# Reviewing a helical minibinder for an alphaproteobacterial hydrogenase maturation protease

Target sequence: MRIRVIGVGNLDRGDDGAGRAVARRLRATELKGIEVAEQEGEATSLLNQFEGADLVYLVDACLSGAPAGAIHRFDAAAAPLPGKIANFSSHGFGLAAAVELARTLGALPPRCIVYAIEGENFAVGVHLSGAVQTAVETVTAELISLISRQ

Starting binder sequence: MSLFSFFSKREKKILREVLRIIQATAREERERLKDPGKSPAEQAFYERRLDRANEEAIEILGYVIRRFARRR

Co-folded model of the target and the binder:
Amino acid sequence: MRIRVIGVGNLDRGDDGAGRAVARRLRATELKGIEVAEQEGEATSLLNQFEGADLVYLVDACLSGAPAGAIHRFDAAAAPLPGKIANFSSHGFGLAAAVELARTLGALPPRCIVYAIEGENFAVGVHLSGAVQTAVETVTAELISLISRQ
Amino acid sequence: MSLFSFFSKREKKILREVLRIIQATAREERERLKDPGKSPAEQAFYERRLDRANEEAIEILGYVIRRFARRR
Repeated sequence: MRIRVIGVGNLDRGDDGAGRAVARRLRATELKGIEVAEQEGEATSLLNQFEGADLVYLVDACLSGAPAGAIHRFDAAAAPLPGKIANFSSHGFGLAAAVELARTLGALPPRCIVYAIEGENFAVGVHLSGAVQTAVETVTAELISLISRQ
Repeated sequence: MSLFSFFSKREKKILREVLRIIQATAREERERLKDPGKSPAEQAFYERRLDRANEEAIEILGYVIRRFARRR
């Protein structure tokens, strides 16, 4: 079983770095049996990362009107992502659109779980906000638990 | 003799849906640029996203067409 965790976003733009922060924390744990990737979320790069994977975890920031640090969890293989969740990203093609392209092409992994972390500050050169840092820790711990049970 | 004649009925259906997704994404990006509450940093960020989205649309269509060829 091939498991991939893909941290999406831009570390130089405040809370847009949330997904990549999760990926970096997960990589630092040296958990076996997974592949960890970081990228800005270009649709063709994501489509390439889906190839050959049985289970994908996508982690990205969002701006949907929920409080900062809110964590949204979706099974993209079971249902389309809500449009409002994937509307904010540093890449030009939102995460939800990339997932829907993969579904349209028959290229979506059998299991594809999206974690969207609500951000509040996306300015150039700022660090993750406190609420987002807490959410990053929560998602990282949850992924370690889930992957360990695979 | 259109380029569309090279694609099967199934491939045409996929291309129409891919184009729909691309167009809807571009529309959403343009609408976010109109939000008057954005900071100047957010405004510049959204403007780059629209420019990048147009470039990415071409890349996506190329990917889809290459995928059709691999599966034939």

The 72-residue binder starts with two helices against the protease. On helix 1, Val18, Ile21, Ile22 and Thr25 cover a greasy patch formed by target Phe93, Ala97 and Leu101. On helix 2, Ile60, Tyr63 and Val64 extend that packing toward target Leu47 and Leu105, while Arg52, Glu56 and Glu59 surround target Glu42.

All structures and outcomes here are computed, with each variant judged on its predicted interface rather than by experiment. Residues belong to the binder unless marked as the target's.

## Glu29Lys, Arg49Ile, Glu59Met and Ile60His

This candidate ranks far worse than the starting design. The model cannot place it reliably, so its new contacts are unknown. Putting polar histidine where Ile60 lay against target Ala43, Phe93 and Leu101 is a plausible cause, but the four swaps cannot be separated.

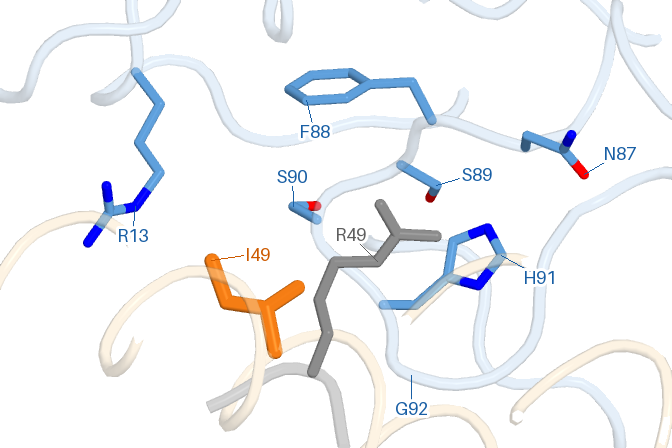
Arg49Ile near target His91 and Gly92, with the variant laid onto the earlier pose (old side chain gray, new one orange, target residues blue). In every panel, a dashed line is a polar contact in that particular model; the discussion ignores those that don't recur across predictions.

## Ile14Thr, Glu28Asp, Tyr46Phe and Arg49Ala

These swaps score level with the starting design. Positions 14 and 28 on helix 1 only graze the target before and after, and position 46 on helix 2 makes no lasting contact. Ala49 gives up arginine's packing on target His91, which appears dispensable in this pose.

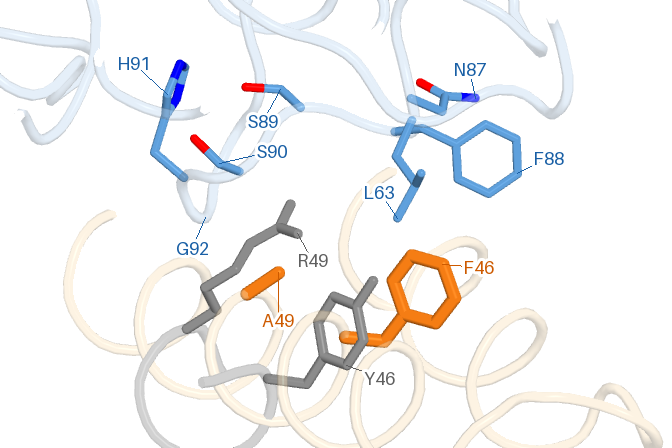
Arg49Ala and Tyr46Phe, with target Leu63, His91 and Gly92.

## Arg16Asp and Glu29Met

The ranking hardly moves with this helix 1 pair. Position 16 stays off the interface, which may be why reversing its charge is tolerated, and Met29 merely brushes target Gly92 and Phe93. Arg49 gains hydrogen bonds to the backbone of those two residues, with no net benefit.

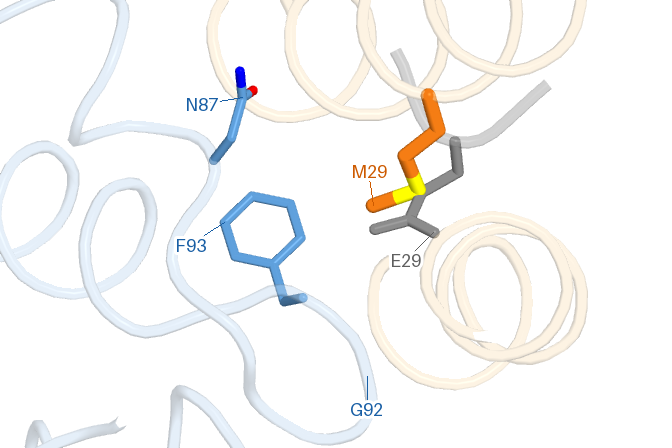
Glu29Met beside target Asn87, Gly92 and Phe93.

## Val18Ser, Arg32Phe, Arg52Asp and Ala57Trp

In silico, this candidate matches the starting design. Ser18 loosens the packing on target Leu101, and Asp52 forfeits the salt bridge to target Glu42, while Phe32 and Trp57 find no stable partner. Neither weakened contact seems essential at this stage.

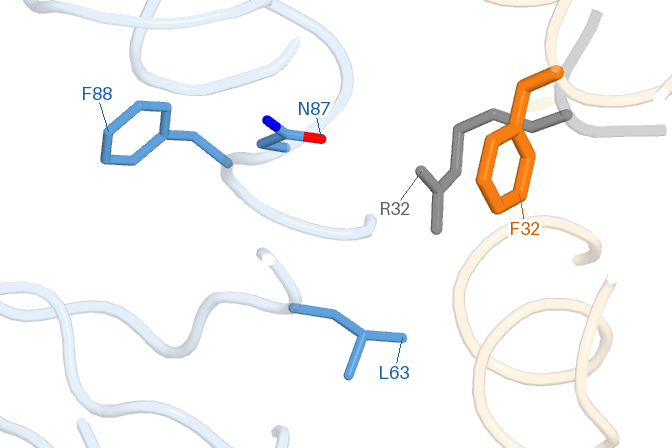
Arg32Phe near target Leu63, Asn87 and Phe88.

## Glu28Ala, Ala41Ser, Glu42Gln and Arg67Phe

This set outperforms the starting design in silico and becomes the best design so far. The beginning of helix 2 now engages the target's loops. Ser41 hydrogen-bonds to the backbone of target Phe122 and packs against it and Ala123. Gln42 lies against target Leu63 and Phe122 and hydrogen-bonds to the backbone of target Glu120. Neither position made steady contact before, and unchanged Arg32, Phe45 and Tyr46 also gain contacts.

At the helix's far end, Phe67 keeps arginine's packing on target Leu105 without its hydrogen bond. Ala28 sits clear of the target, and the Arg52 salt bridge disappears. The new loop contacts probably explain the gain, as neutral polar groups suit exposed backbone, though no swap is tested alone.

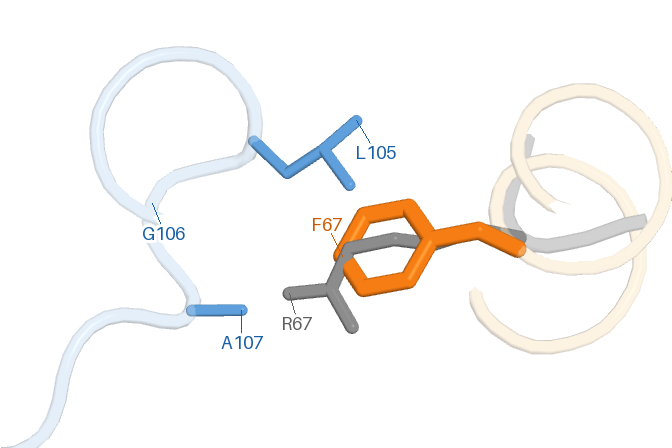
Arg67Phe beside target Leu105, Gly106 and Ala107.

## Val18Ala and Thr25Ile

The pair ranks alongside the best design so far and is not kept. On helix 1, Ala18 withdraws from target Leu101, while Ile25 extends threonine's contact with target Phe93 to Ala96 and Ala97. The lost and added packing may cancel.

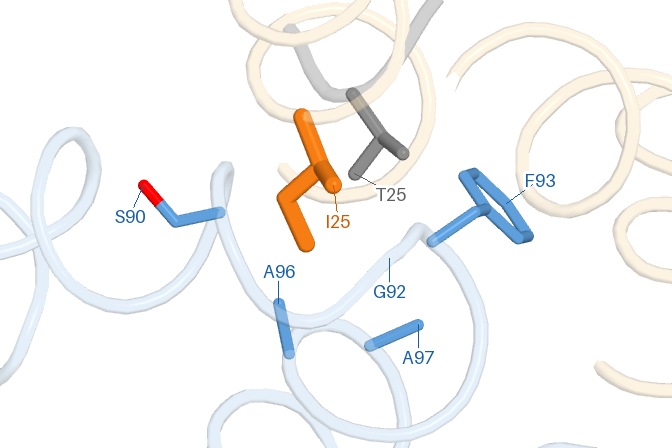
Thr25Ile facing target Phe93, Ala96 and Ala97.

## Glu29Leu and Glu56Gln

This candidate scores above the best design so far and replaces it. In the middle of helix 2, Gln56 retains glutamate's hydrogen bond to the backbone of target Ala43 and its packing on target Glu42, though not on Phe93. It plausibly helps by preserving that bond while removing a negative charge beside an acidic residue. Leu29 has no steady contact, but an indirect contribution cannot be excluded.

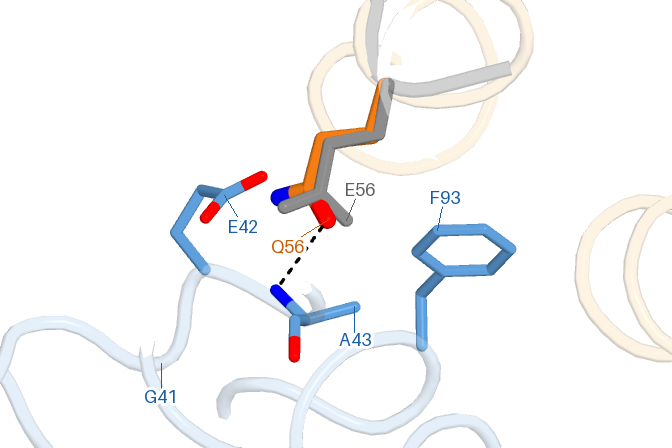
Glu56Gln next to target Glu42, Ala43 and Phe93.

## Val18Ala and Ala57Phe

Together these rank far below the best design so far. Ala18 again pulls back from target Leu101, and Phe57 on helix 2 stays off the target. Ile21 also loses target Leu101, and Gln56 loses its backbone hydrogen bond. Since small residues at 18 were tolerated earlier, the cost seems to depend on the surrounding sequence.

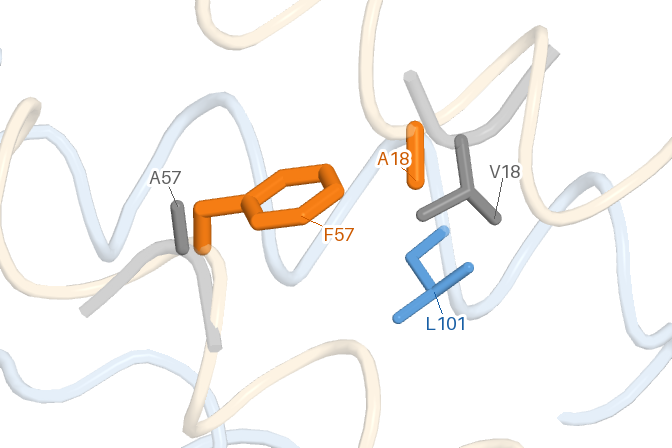
Val18Ala and Ala57Phe, shown with target Leu101.

## Ile22Gly, Ala28Arg, Arg48Trp and Ala53Gln

The candidate underperforms heavily in silico. On helix 2, Trp48 still packs on target Arg13 but cannot reproduce arginine's salt bridge to target Asp16. Arg28 reaches target Asn87, Gly22 and Gln53 skim target Phe93, and Gln42 loses its backbone hydrogen bond. The missing salt bridge is one suspect, and a helix-weakening glycine is another.

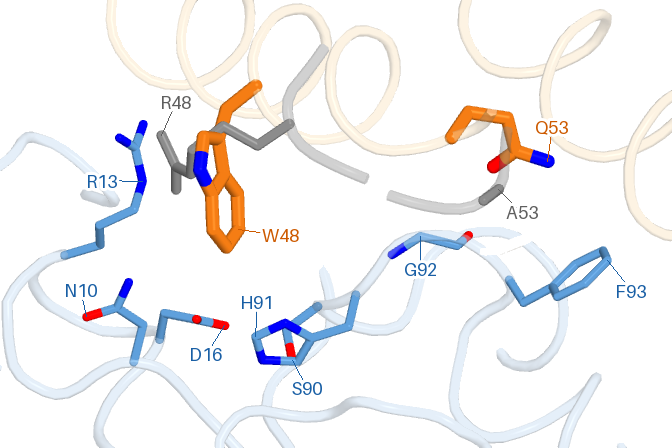
Arg48Trp and Ala53Gln, with target Arg13, Asp16, Gly92 and Phe93.

## Thr25Ile and Lys38Leu

These two score far below the best design so far. Ile25 again packs on target Phe93, Ala96 and Ala97, while Ile21 loses target Ala97. Position 38, in the loop between the helices, makes no steady contact either way. The contacts do not explain so large a drop.

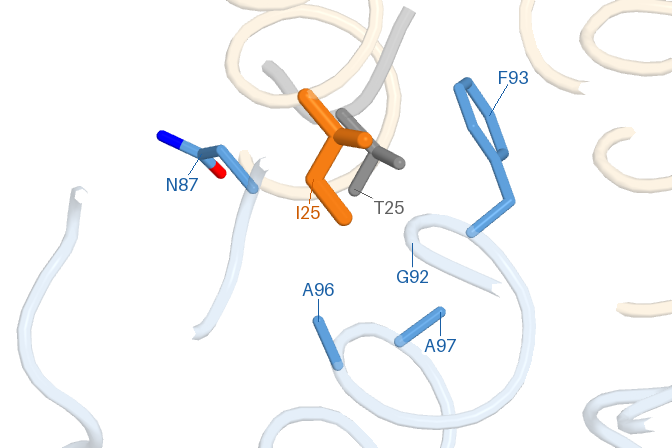
Thr25Ile against target Phe93, Ala96 and Ala97.

## Ala57Phe and Glu59Ser

This helix 2 pair ranks about even with the best design so far and is set aside. Ser59 replaces a like-charge encounter with target Glu42 by a hydrogen bond, while Phe57 remains out of contact. The chemistry looks favorable, yet the pair brings no gain.

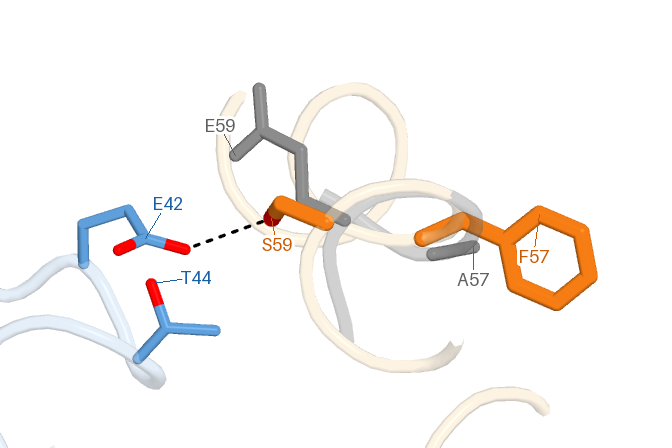
Glu59Ser and Ala57Phe, with target Glu42 and Thr44.

## Ile22Leu and Ala57Phe

Again the candidate scores about level. Leu22 only grazes target Leu101, where isoleucine had no lasting contact, and Phe57 finds no partner. Phe57 is thus tolerated in two combinations and is unlikely to explain its earlier poor showing by itself.

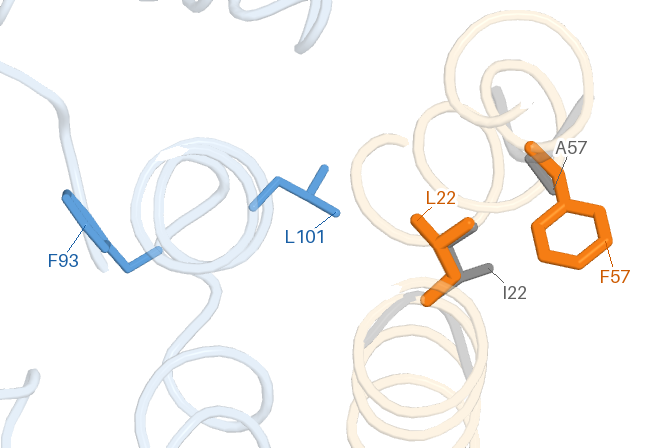
Ile22Leu and Ala57Phe, with target Phe93 and Leu101.

## Val18Ala and Arg48Tyr

The ranking is far worse than for the best design so far. Tyr48 hydrogen-bonds to target Asn10 and packs on Arg13, but the salt bridge to target Asp16 is gone. Ser41 and Gln42 lose their packing on target Phe122, and Ala18 again loosens from target Leu101. Both aromatics at 48 accompany large losses, suggesting that arginine helps seat this end of helix 2, although neither swap is isolated.

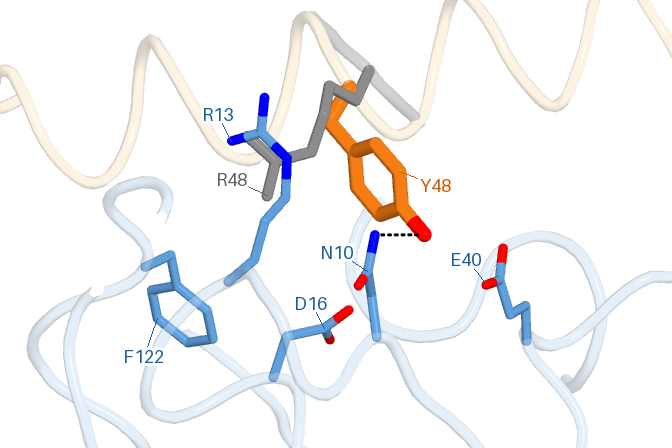
Arg48Tyr among target Asn10, Arg13 and Asp16.

## Arg32Phe and Ile60Thr

This pair underperforms by a wide margin in silico. Phe32 drops arginine's light contact with the target loop at Leu63. Thr60 keeps target Leu101 but trades Ala43 for Phe93, and both the Gln56 hydrogen bond and the Arg48 salt bridge vanish. Phe32 was tolerated in an earlier background, so the smaller, more polar residue at 60 is the likelier cause.

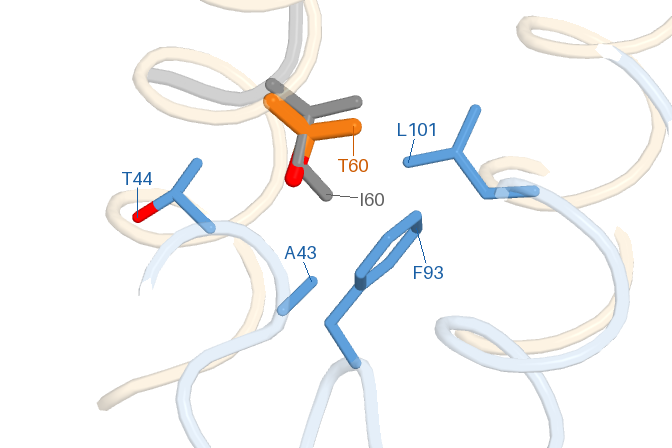
Ile60Thr facing target Ala43, Phe93 and Leu101.

## Gln42Arg, Gln56Asp, Ile60Val and Tyr63Val

These helix 2 swaps rank far worse than the best design so far. Arg42 keeps target Leu63 but loses target Phe122 and the bond to Glu120. Asp56 holds the backbone bond to target Ala43 but restores a negative charge near target Glu42. Val60 no longer reaches target Ala43, and Val63 loses target Leu47 and Leu105. Any of these could contribute.

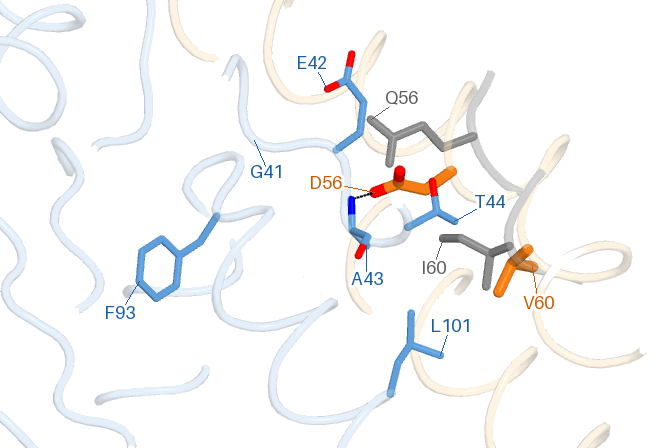
Gln56Asp and Ile60Val, with target Glu42, Ala43 and Leu101.

## Ile21Met and Arg49Lys

Though conservative, the pair scores far below the best design so far. Met21 keeps target Ala97 and Glu100 but loses Leu101, as does neighboring Val18. Lys49 abandons the salt bridge that Arg49 now makes with target Asp16 and bonds to the backbone of target Ser90. Alanine was tolerated at 49 when that bridge was absent, so any need for arginine probably depends on the pose.

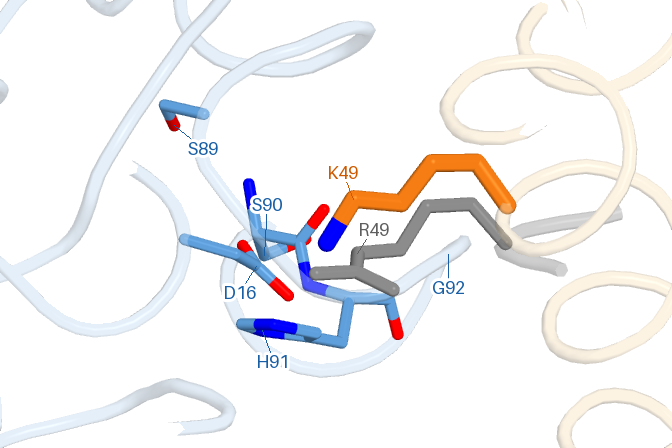
Arg49Lys near target Asp16 and Ser90.

## The resulting design and the target's preferences

The best design overall carries Glu28Ala, Glu29Leu, Ala41Ser, Glu42Gln, Glu56Gln and Arg67Phe. It ranks far better than the start, and its interface is predicted with confidence.

Final binder sequence: MSLFSFFSKREKKILREVLRIIQATARALRERLKDPGKSPSQQAFYERRLDRANEQAIEILGYVIRFFARRR

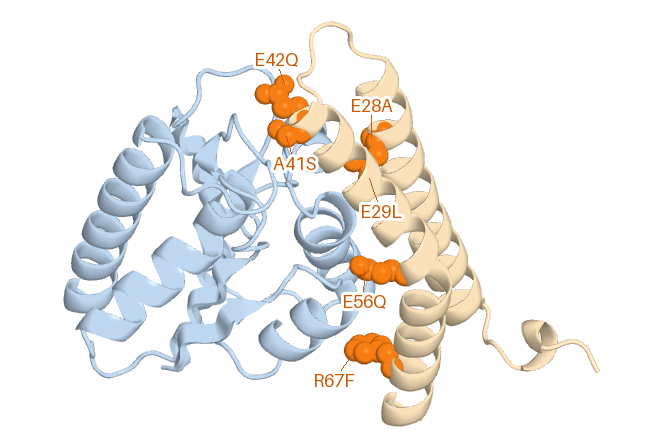
The whole final complex, with the target pale blue, the binder pale orange and side chains that differ from the start as orange spheres.

The predictions favor a binder that spans the target's hydrophobic helical face and the loops around its Leu63 and Phe122. On the helical face, Val18, Ile21 and Ile60 cover target Leu101, while Tyr63, Val64 and Phe67 cover target Leu105. At the loops, neutral polar Ser41 and Gln42 bond to backbone, supported by aromatic Phe45 and Tyr46. Between these regions, the favored pattern is arginines at 48 and 49 for target Asp16 and an uncharged hydrogen-bonding residue at 56 beside target Glu42.

The predictions argue against smaller or polar residues at 60, aromatics at 48, and swaps that loosen packing on target Leu101 or Phe122. Bulk at 57 and extra packing at 25 show no benefit. Every candidate combines several swaps, so these preferences for individual positions remain inferences.